# Reading an antibody interface with a Vibrio GIY-YIG domain-containing protein

The target, a GIY-YIG domain-containing protein from Vibrio (possibly one domain of it): MEYDFEGLYFGDWKPWSSLSNSWKHQDIPQQFGIYGVYLLATFDSEEKVKPFAPENMPSDIIYIGMSSHIDRRLSSSHKAIKRYRKISGDRALEKLWVIKADSKWNNSKDKVEGQAYVAYWERLLLLNYVRAYKTFPLLNSQ

The starting binder, an antibody Fv: VH: QVQLQQSGGGSVKPGGSLKLSCSASGFDIIMSFMSWVRQTPEKRLEWVASMGPIVPPHYPDTVKGRFTISRDTVKNIVYLQMSSLRSEDTAMYYCVRSFNQRRYWGQGTTVTVSS VL: DVLLTQTPLSLPVSLGEQASISCRSSQSLLLSENQNPLEWYLQKPGQSPKLLIYKASNRASGVPDRFSGSGSGTDFTLKISRVEAEDLGIYYCFQNLHLPYTFGGGTKLEIK

Folding the sequences together gives this model.
């Protein structure tokens, strides 16, 4: 069964090590709550980094999440990043990439409805990954 | 294969009502973003209604309160109920499915509002 | 409401020539870094509109690579590198970011 992800707008993959103030929520309007879905992946080389499409989930994805504060969620002190570093060592972060997606409904004045849209997309992405690989991404398991 | 078969158009006097139907096959409308788009005799395209799986019905102010998009998920039909029709509502009405940046258009149904 | 202004309104061309159509938006259509919910449609005579380009620059499935879209924010362009007879019709830009969703007024591509 194919799922519809239209309304969720993905940017480009960026190295986690390259994250800067330009990725803080000030580049995304913060007035209306949760702004995006994000994915973490490990790619062995830049040549493996392809534009993301929800219908073609890379197996390299290790985490799917949502947040209004992507910079805080992706900091070195974040639970998921700490866990990944512990499992794979500090050098593993050199291969870590992140992508975010905005919902076209992010400008909704209904903050609760906006959060629901983002949560809906996150769950569909997780379901797509599970259907492709028969397991959750590494860091989505507890 | 995806198909959208439209019906229910016709001629009506100003102030009248019509209900357009869009019968869908090859997909479940409950899982799709469905829209109505009209094309005036001057060939201008205008969006008039949409609804999606979790997105409620919404409309431009030009038709809000007069038009209602609805669906029957058992019969797999999308409707456009039009009331208080005006001469400027005269157009070819298209049913449109949007799904993962793909667009599927019905064949169009003509609505003429004239005295 | 977002006004999409297309130029030119009519574009006569010879077969094999390049064609370029402009769409200017009264409000920015930039949602994220490079995401602009702007689409291009072609309506051939007697047919429903057909999607050519989505998100300003992505070709829809089955659309020949002679069609290309570009632009960001408020200024967008559709180019046809070598016009063929099957390309004739009316081209519309469309934004689906700001309610109400709006179309441009159309550009008729026709043979000289």

The site includes the target's acidic N-terminus (Glu2, Asp4, Glu6), a patch around Tyr9, Asp102 and Lys104, and the aromatic residues Trp105, Tyr117 and Tyr120. Binder residues are marked VH or VL, and unmarked residues belong to the target. Numbering runs sequentially along each chain rather than following an antibody scheme.

Every structure and every shift in binding here is computed, not measured. Each mutant is made from the running best, initially the starting binder, and compared with it.

## The acidic N-terminus and the Tyr9 patch

Problem. VH Ser98 grazes Asp4 and Glu6, while VH Phe99 rests against Glu2, Tyr3 and Asp4. Does VH Ser98Thr/Phe99Tyr weaken or strengthen the predicted association?

Solution. It is predicted to weaken it greatly. VH Thr98 settles against Glu6, but VH Tyr99 keeps only Glu2, and VH Asn100 trades its hydrogen bonds to Glu2 and Tyr3 for one to Glu55. Even these conservative changes seem to shift how CDR-H3 holds the N-terminus.

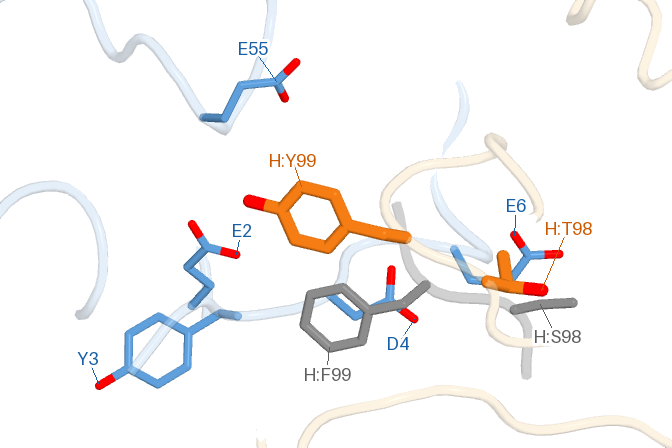
VH Ser98Thr/Phe99Tyr beside Glu2, Tyr3, Asp4 and Glu6, with old side chains gray, new ones orange and target residues blue. Each close-up shows one of several predicted models, with close polar atoms joined by dashes; a bond that most other predictions lack is treated as absent in the text.

Problem. VH Arg102 forms a salt bridge with Glu2, and VL Leu31 nestles among Tyr9, Asp102 and Lys104. Suppose we introduce VH Arg102Ser with VL Leu31Ile. What happens to binding?

Solution. Predicted binding decreases. The serine has no lasting contact, the isoleucine retains only Tyr9, and VH Gln101 lets go of Glu6. The lost charge, the altered branching or both could be responsible.

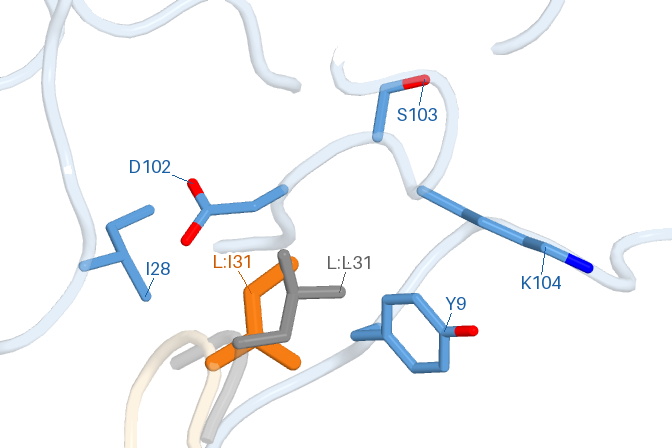
VL Leu31Ile near Tyr9, Asp102 and Lys104.

Problem. VH Pro53 just brushes Tyr120, as VL Ser32 does Tyr9 and Asp102. What does VH Pro53Met with VL Ser32Tyr do to affinity?

Solution. It leaves predicted affinity about where it was. The tyrosine reaches Ile28, Lys100 and Ala101 and hydrogen-bonds to the Lys100 backbone, while the methionine stays peripheral. Losses elsewhere, including the bond from VL Tyr101 to Lys104, may cancel the gain.

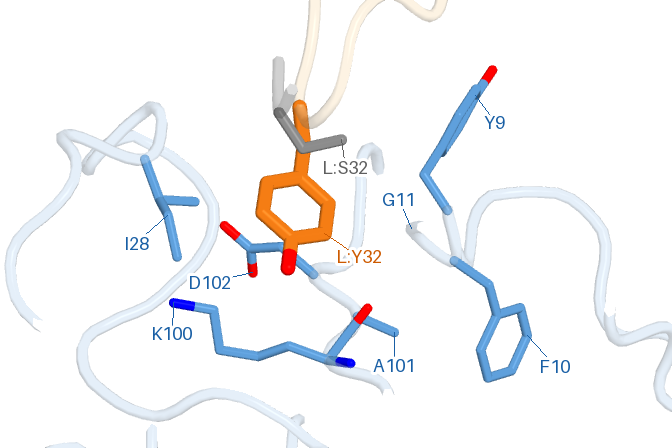
VL Ser32Tyr with Ile28, Lys100 and Ala101.

Problem. VL Asn34 hydrogen-bonds to Asp12, and the backbone of VL Asn96 to Lys104. True or false: VL Asn34His/Asn96Glu is predicted to bind less tightly than the running best.

Solution. False; computed binding is roughly equal. The histidine exchanges the Asp12 bond for contact with Gly11. The glutamate forms a salt bridge with Lys104 but lies near Glu6, so repulsion plausibly offsets attraction.

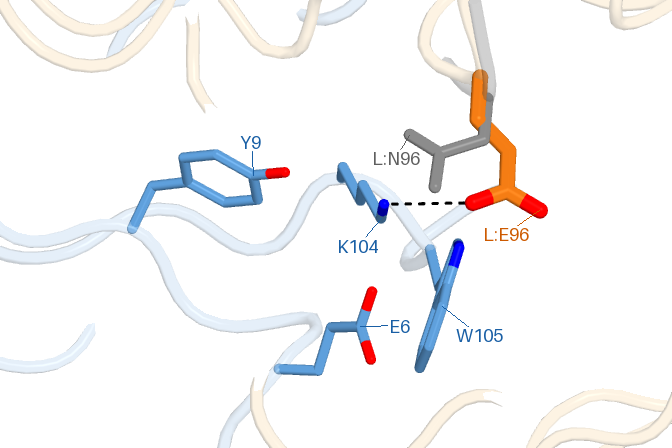
VL Asn96Glu with Glu6 and Lys104.

Problem. VH Arg103 pairs with Glu6, and VL Leu31 lies against Tyr9, Asp102 and Lys104. Does VH Arg103Tyr with VL Leu31Lys make a better binder?

Solution. No, the prediction is for a far worse one. The mutant cannot be placed reliably on the target, so its contacts are unknown. Removing a positive partner from Glu6 is one possible cause.

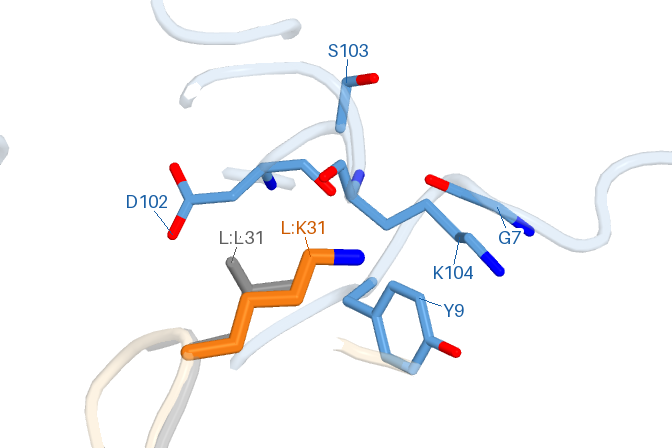
VL Leu31Lys, laid onto the earlier design's pose, near Tyr9, Asp102 and Lys104.

Problem. VH His58 skims Trp105, while VH Asn100 hydrogen-bonds to Glu2, Asp4 and the backbones of Tyr3 and Phe5. Does VH His58Trp/Asn100Lys weaken or strengthen the association?

Solution. It sharply weakens the modelled association, and no trustworthy pose emerges. Lysine might seem suited to an acidic segment, but it probably cannot reproduce a short amide's hydrogen bonds. The bulky tryptophan may also contribute.

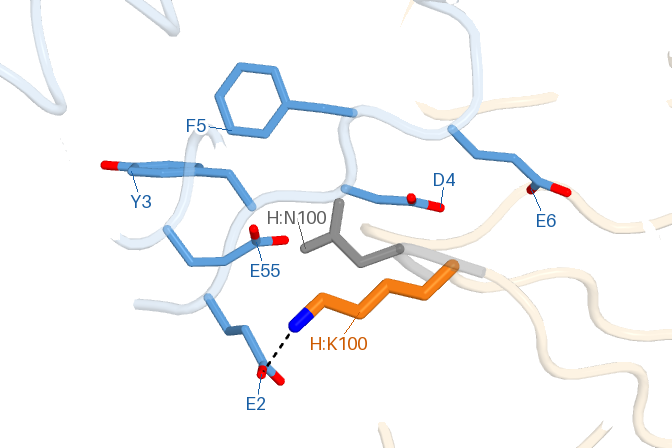
VH Asn100Lys beside the target stretch from Glu2 to Glu6.

Problem. VH Pro53 borders Tyr120, VH Ile54 leans on Tyr117 and Tyr120, VH Asn100 bonds along the N-terminus, and VH Arg103 pairs with Glu6. What happens to binding with VH Pro53Val/Ile54Trp/Asn100Ile/Arg103Lys?

Solution. Expected binding falls steeply. With no dependable structure, the cause cannot be assigned, although isoleucine at VH position 100 offers no side-chain hydrogen bonds.

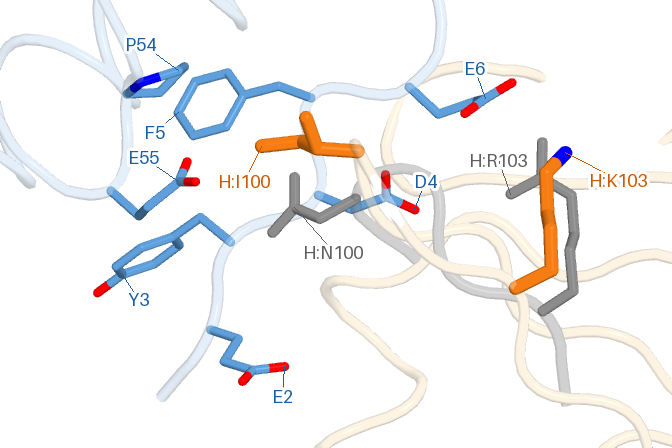
VH Asn100Ile/Arg103Lys near Glu2, Asp4, Glu6 and Glu55.

Problem. Consider again VH Asn100, bonded along Glu2 to Phe5, and VL Leu31 on the Tyr9 patch. What does VH Asn100Ser with VL Leu31Tyr do to affinity?

Solution. Predicted affinity is essentially unchanged. The serine keeps only its backbone bond to Asp4. The tyrosine touches Tyr9 and Lys104 and bonds to the Ser103 backbone, while VL Glu33 switches from Lys14 to Lys100. A small polar residue may suffice at VH position 100, or the VL gains may mask its cost.

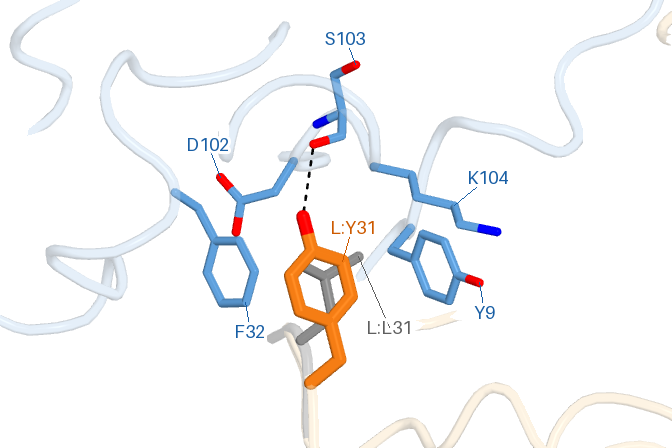
VL Leu31Tyr with Tyr9, Ser103 and Lys104.

Problem. VH Pro53 grazes Tyr120, VH Val55 touches Trp105 and Tyr117, and VH Asn100 holds the N-terminus. VL Glu33 pairs with Lys14 but sits near Asp12. True or false: VH Pro53Ile/Val55Ala/Asn100Phe with VL Glu33Lys is expected to bind less tightly than the running best.

Solution. True, and the predicted loss is large. The pose is too uncertain to explain it, though reduced hydrophobic packing, a lost amide and a positive charge facing Lys14 are all candidates.

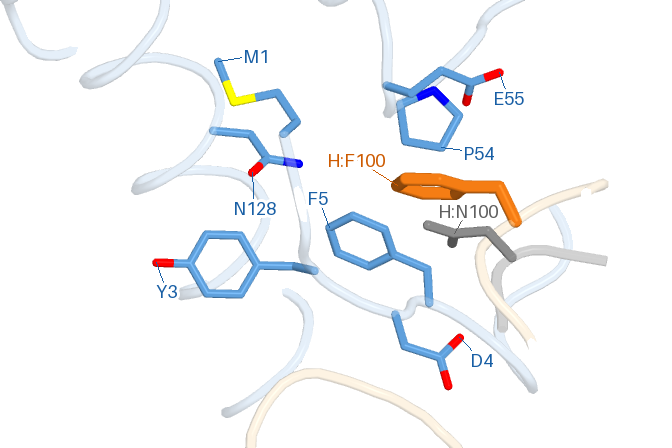
VH Asn100Phe among Tyr3, Asp4, Phe5 and Glu55.

Problem. VL Leu31 contacts Tyr9, Asp102 and Lys104, and the VL Asn96 backbone bonds to Lys104. Does VL Leu31Lys/Asn96Asp improve the binder?

Solution. No, it is predicted to be much the same. The lysine touches only Tyr9, and the aspartate gains a salt bridge with Lys104 while sitting close to Glu6. Since VL Leu31Lys is tolerated here, suspicion for the earlier large loss shifts toward VH Arg103Tyr, though neither is tested alone.

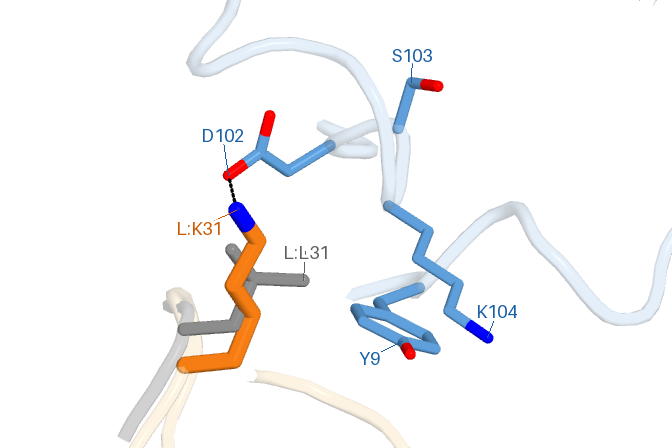
VL Leu31Lys beside Tyr9, Asp102 and Lys104.

Problem. VH Pro53 brushes Tyr120, VH Arg102 pairs with Glu2, VL Pro37 rests on Tyr9, and VL Tyr101 touches and hydrogen-bonds to Lys104. Does VH Pro53Phe/Arg102Asn with VL Pro37Leu/Tyr101Arg weaken or strengthen the association?

Solution. It greatly weakens the computed association, leaving no credible pose to inspect. Electrostatics may matter, since a positive charge is removed near Glu2 and another is added near Lys104.

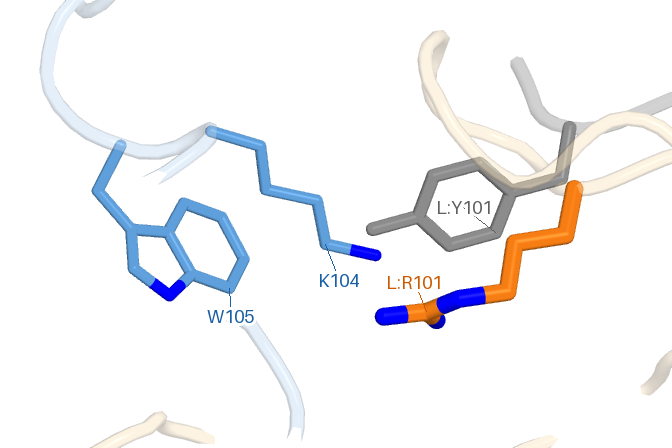
VL Tyr101Arg near Lys104 and Trp105.

Problem. VH Phe99 lies along Glu2 to Asp4, next to the N-terminal hydrogen bonds of VH Asn100. If we introduce VH Phe99Arg/Asn100Tyr, what happens to binding?

Solution. Modelled binding decreases. The arginine forms a salt bridge with Glu2, but the tyrosine turns toward Phe10, Ala53 and Pro54, and VH Gln101 loses Glu6. The added charge pair apparently cannot make up for the lost hydrogen-bond network.

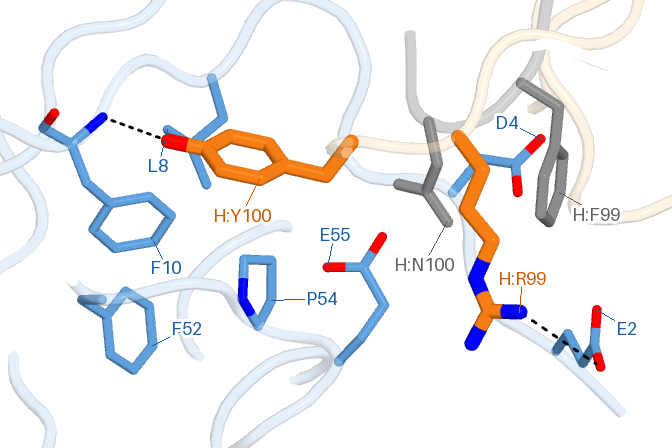
VH Phe99Arg/Asn100Tyr with Glu2, Asp4, Phe10 and Pro54.

## The Phe10 backbone and the edges of the site

Problem. VH Val55 touches Trp105 and Tyr117, VH Gln101 holds Glu6, and VL Leu31 sits on the Tyr9 patch. VL Gln35 contacts Tyr9 and Phe10, bonding to the latter's backbone. What does VH Val55Ile/Gln101Phe with VL Leu31Phe/Gln35Lys do to affinity?

Solution. It reduces predicted affinity severely. No reliable contacts are available to explain why, but replacing both glutamines could disturb the fit at Glu6 and Phe10 together.

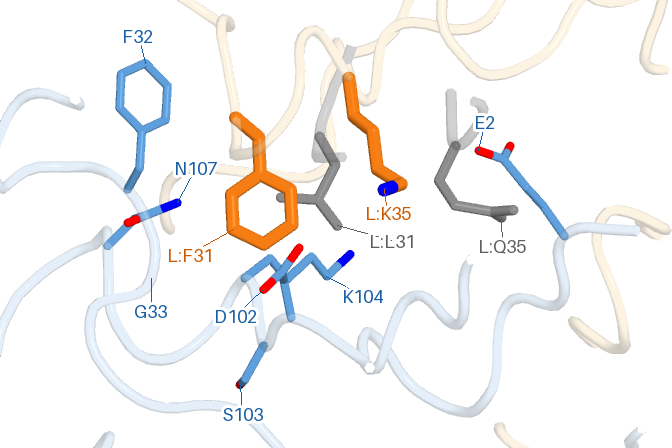
VL Leu31Phe/Gln35Lys with target residues Phe32, Asp102 and Lys104.

Problem. VH Ile29 makes no persistent target contact, while VL Gln35 lies against Tyr9 and Phe10. True or false: VH Ile29Val with VL Gln35Asn is predicted to bind less tightly than the running best.

Solution. False; it is predicted to bind more tightly and becomes the running best. The asparagine keeps Tyr9 and the bond to the Phe10 backbone, while the valine stays off the target. No new contact explains the gain. The shorter amide may fit more easily, or the valine may influence its loop's shape.

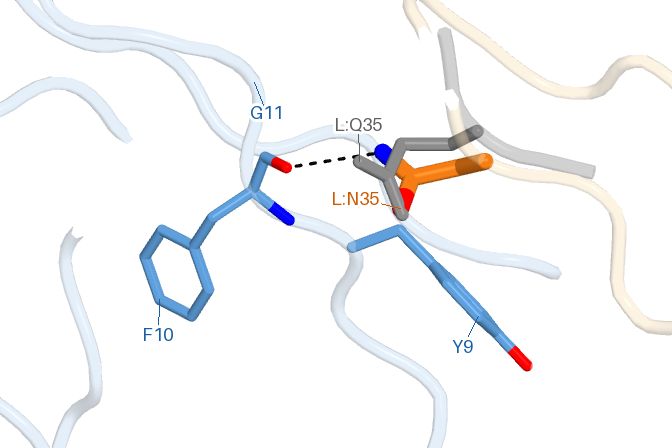
VL Gln35Asn beside Tyr9, Phe10 and Gly11.

Problem. In this new running best, VH Met31, VH Ser32 and VL Leu30 have no stable target partners, and VH Val55 touches Trp105 and Tyr117. Does VH Met31Lys/Ser32His/Val55Ile with VL Leu30Arg make a better binder?

Solution. Yes, by prediction, and it becomes the running best. VH Lys31 lies against Met1 and Tyr3, bonds to the Met1 backbone and pairs backbone to backbone with Asp4. VH His32 bonds to the Glu2 backbone and touches Asp4. VH Ile55 keeps the aromatic contacts, and VL Arg30 reaches Asp27.

Recruiting CDR-H1 to the N-terminus probably outweighs the bonds VH Asn100 loses to Glu2 and Tyr3, although no single change can take the credit.

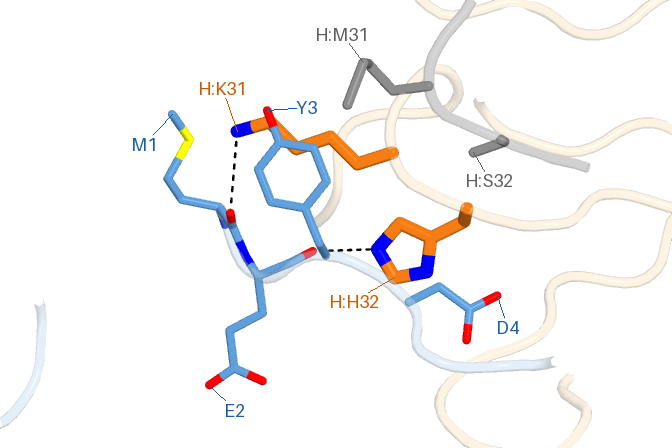
VH Met31Lys/Ser32His along Met1, Glu2, Tyr3 and Asp4.

## Around Lys14, Lys104 and Glu55

Problem. VL Arg30 now touches Asp27, VL Glu33 pairs with Lys14, VL Asn96 bonds to Glu6 and Lys104, and VL His98 skims Phe32. Does VL Arg30Val/Glu33Ser/Asn96Ser/His98Gln weaken or strengthen the association?

Solution. It weakens the predicted association greatly, so the running best stands. Of the new residues, only VL Ser96 holds on, through its backbone bond to Lys104. VH Lys31 and VH Gln101 also lose bonds to the target backbone. The combined loss of polar contacts is the likely cause.

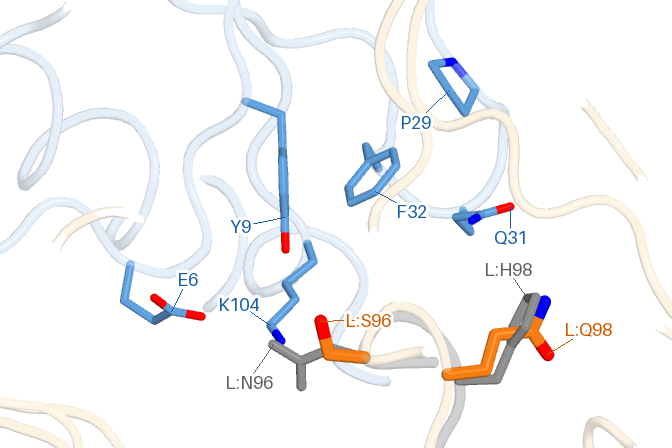
VL Asn96Ser/His98Gln near Glu6, Phe32 and Lys104.

Problem. VH Pro53 still grazes Tyr120, and VH Arg102 now pairs with Glu55. What happens to binding when we introduce VH Pro53Ile/Arg102Lys?

Solution. Computed binding drops sharply, and neither change is kept. The isoleucine sits against Tyr120 and the lysine preserves the salt bridge, so the local contacts do not explain the drop. VH Lys31 and VH Gln101 lose their bonds to the Met1 and Glu6 backbones, which suggests a wider disturbance.

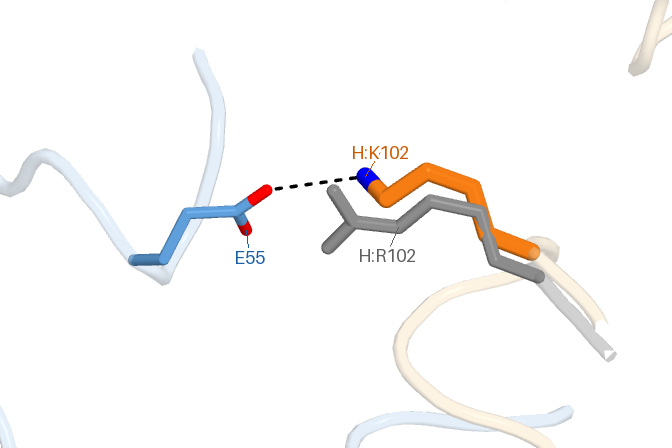
VH Arg102Lys beside Glu55.

## The whole interface

The overall best design carries VH Ile29Val/Met31Lys/Ser32His/Val55Ile and VL Leu30Arg/Gln35Asn. It is predicted to bind better than the starting binder, with moderate confidence in its modelled interface.

Its sequence: VH: QVQLQQSGGGSVKPGGSLKLSCSASGFDVIKHFMSWVRQTPEKRLEWVASMGPIIPPHYPDTVKGRFTISRDTVKNIVYLQMSSLRSEDTAMYYCVRSFNQRRYWGQGTTVTVSS VL: DVLLTQTPLSLPVSLGEQASISCRSSQSLRLSENNNPLEWYLQKPGQSPKLLIYKASNRASGVPDRFSGSGSGTDFTLKISRVEAEDLGIYYCFQNLHLPYTFGGGTKLEIK

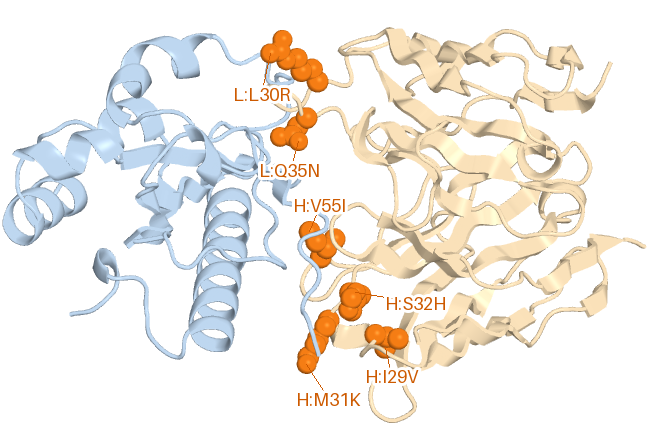
The final complex, with the target pale blue, the binder pale orange and side chains that differ from the start as orange spheres.

What does this target want? The predictions favor hydrogen bonds along its N-terminal backbone, supplied by VH Lys31 and VH His32 together with VH Asn100 and VH Gln101. They favor a small polar residue at VH position 100 and keeping the arginines at VH positions 102 and 103. On the aromatic surface, they favor aliphatic side chains at VH positions 54 and 55.

In VL, the favored pattern is leucine at position 31 against Tyr9, though tyrosine and lysine are tolerated in some combinations, and a short amide at 35 for the Phe10 backbone. Arginine at 30 meets Asp27, glutamate at 33 pairs with Lys14, and a neutral amide at 96 serves both Glu6 and Lys104.

Because every mutant combines changes, the cautions are inferences. The predictions argue against long or bulky residues at VH position 100, replacing VH Phe99, and stripping the polar contacts from VL. They also give little reason to add a salt bridge if it brings like charges together or displaces existing hydrogen bonds.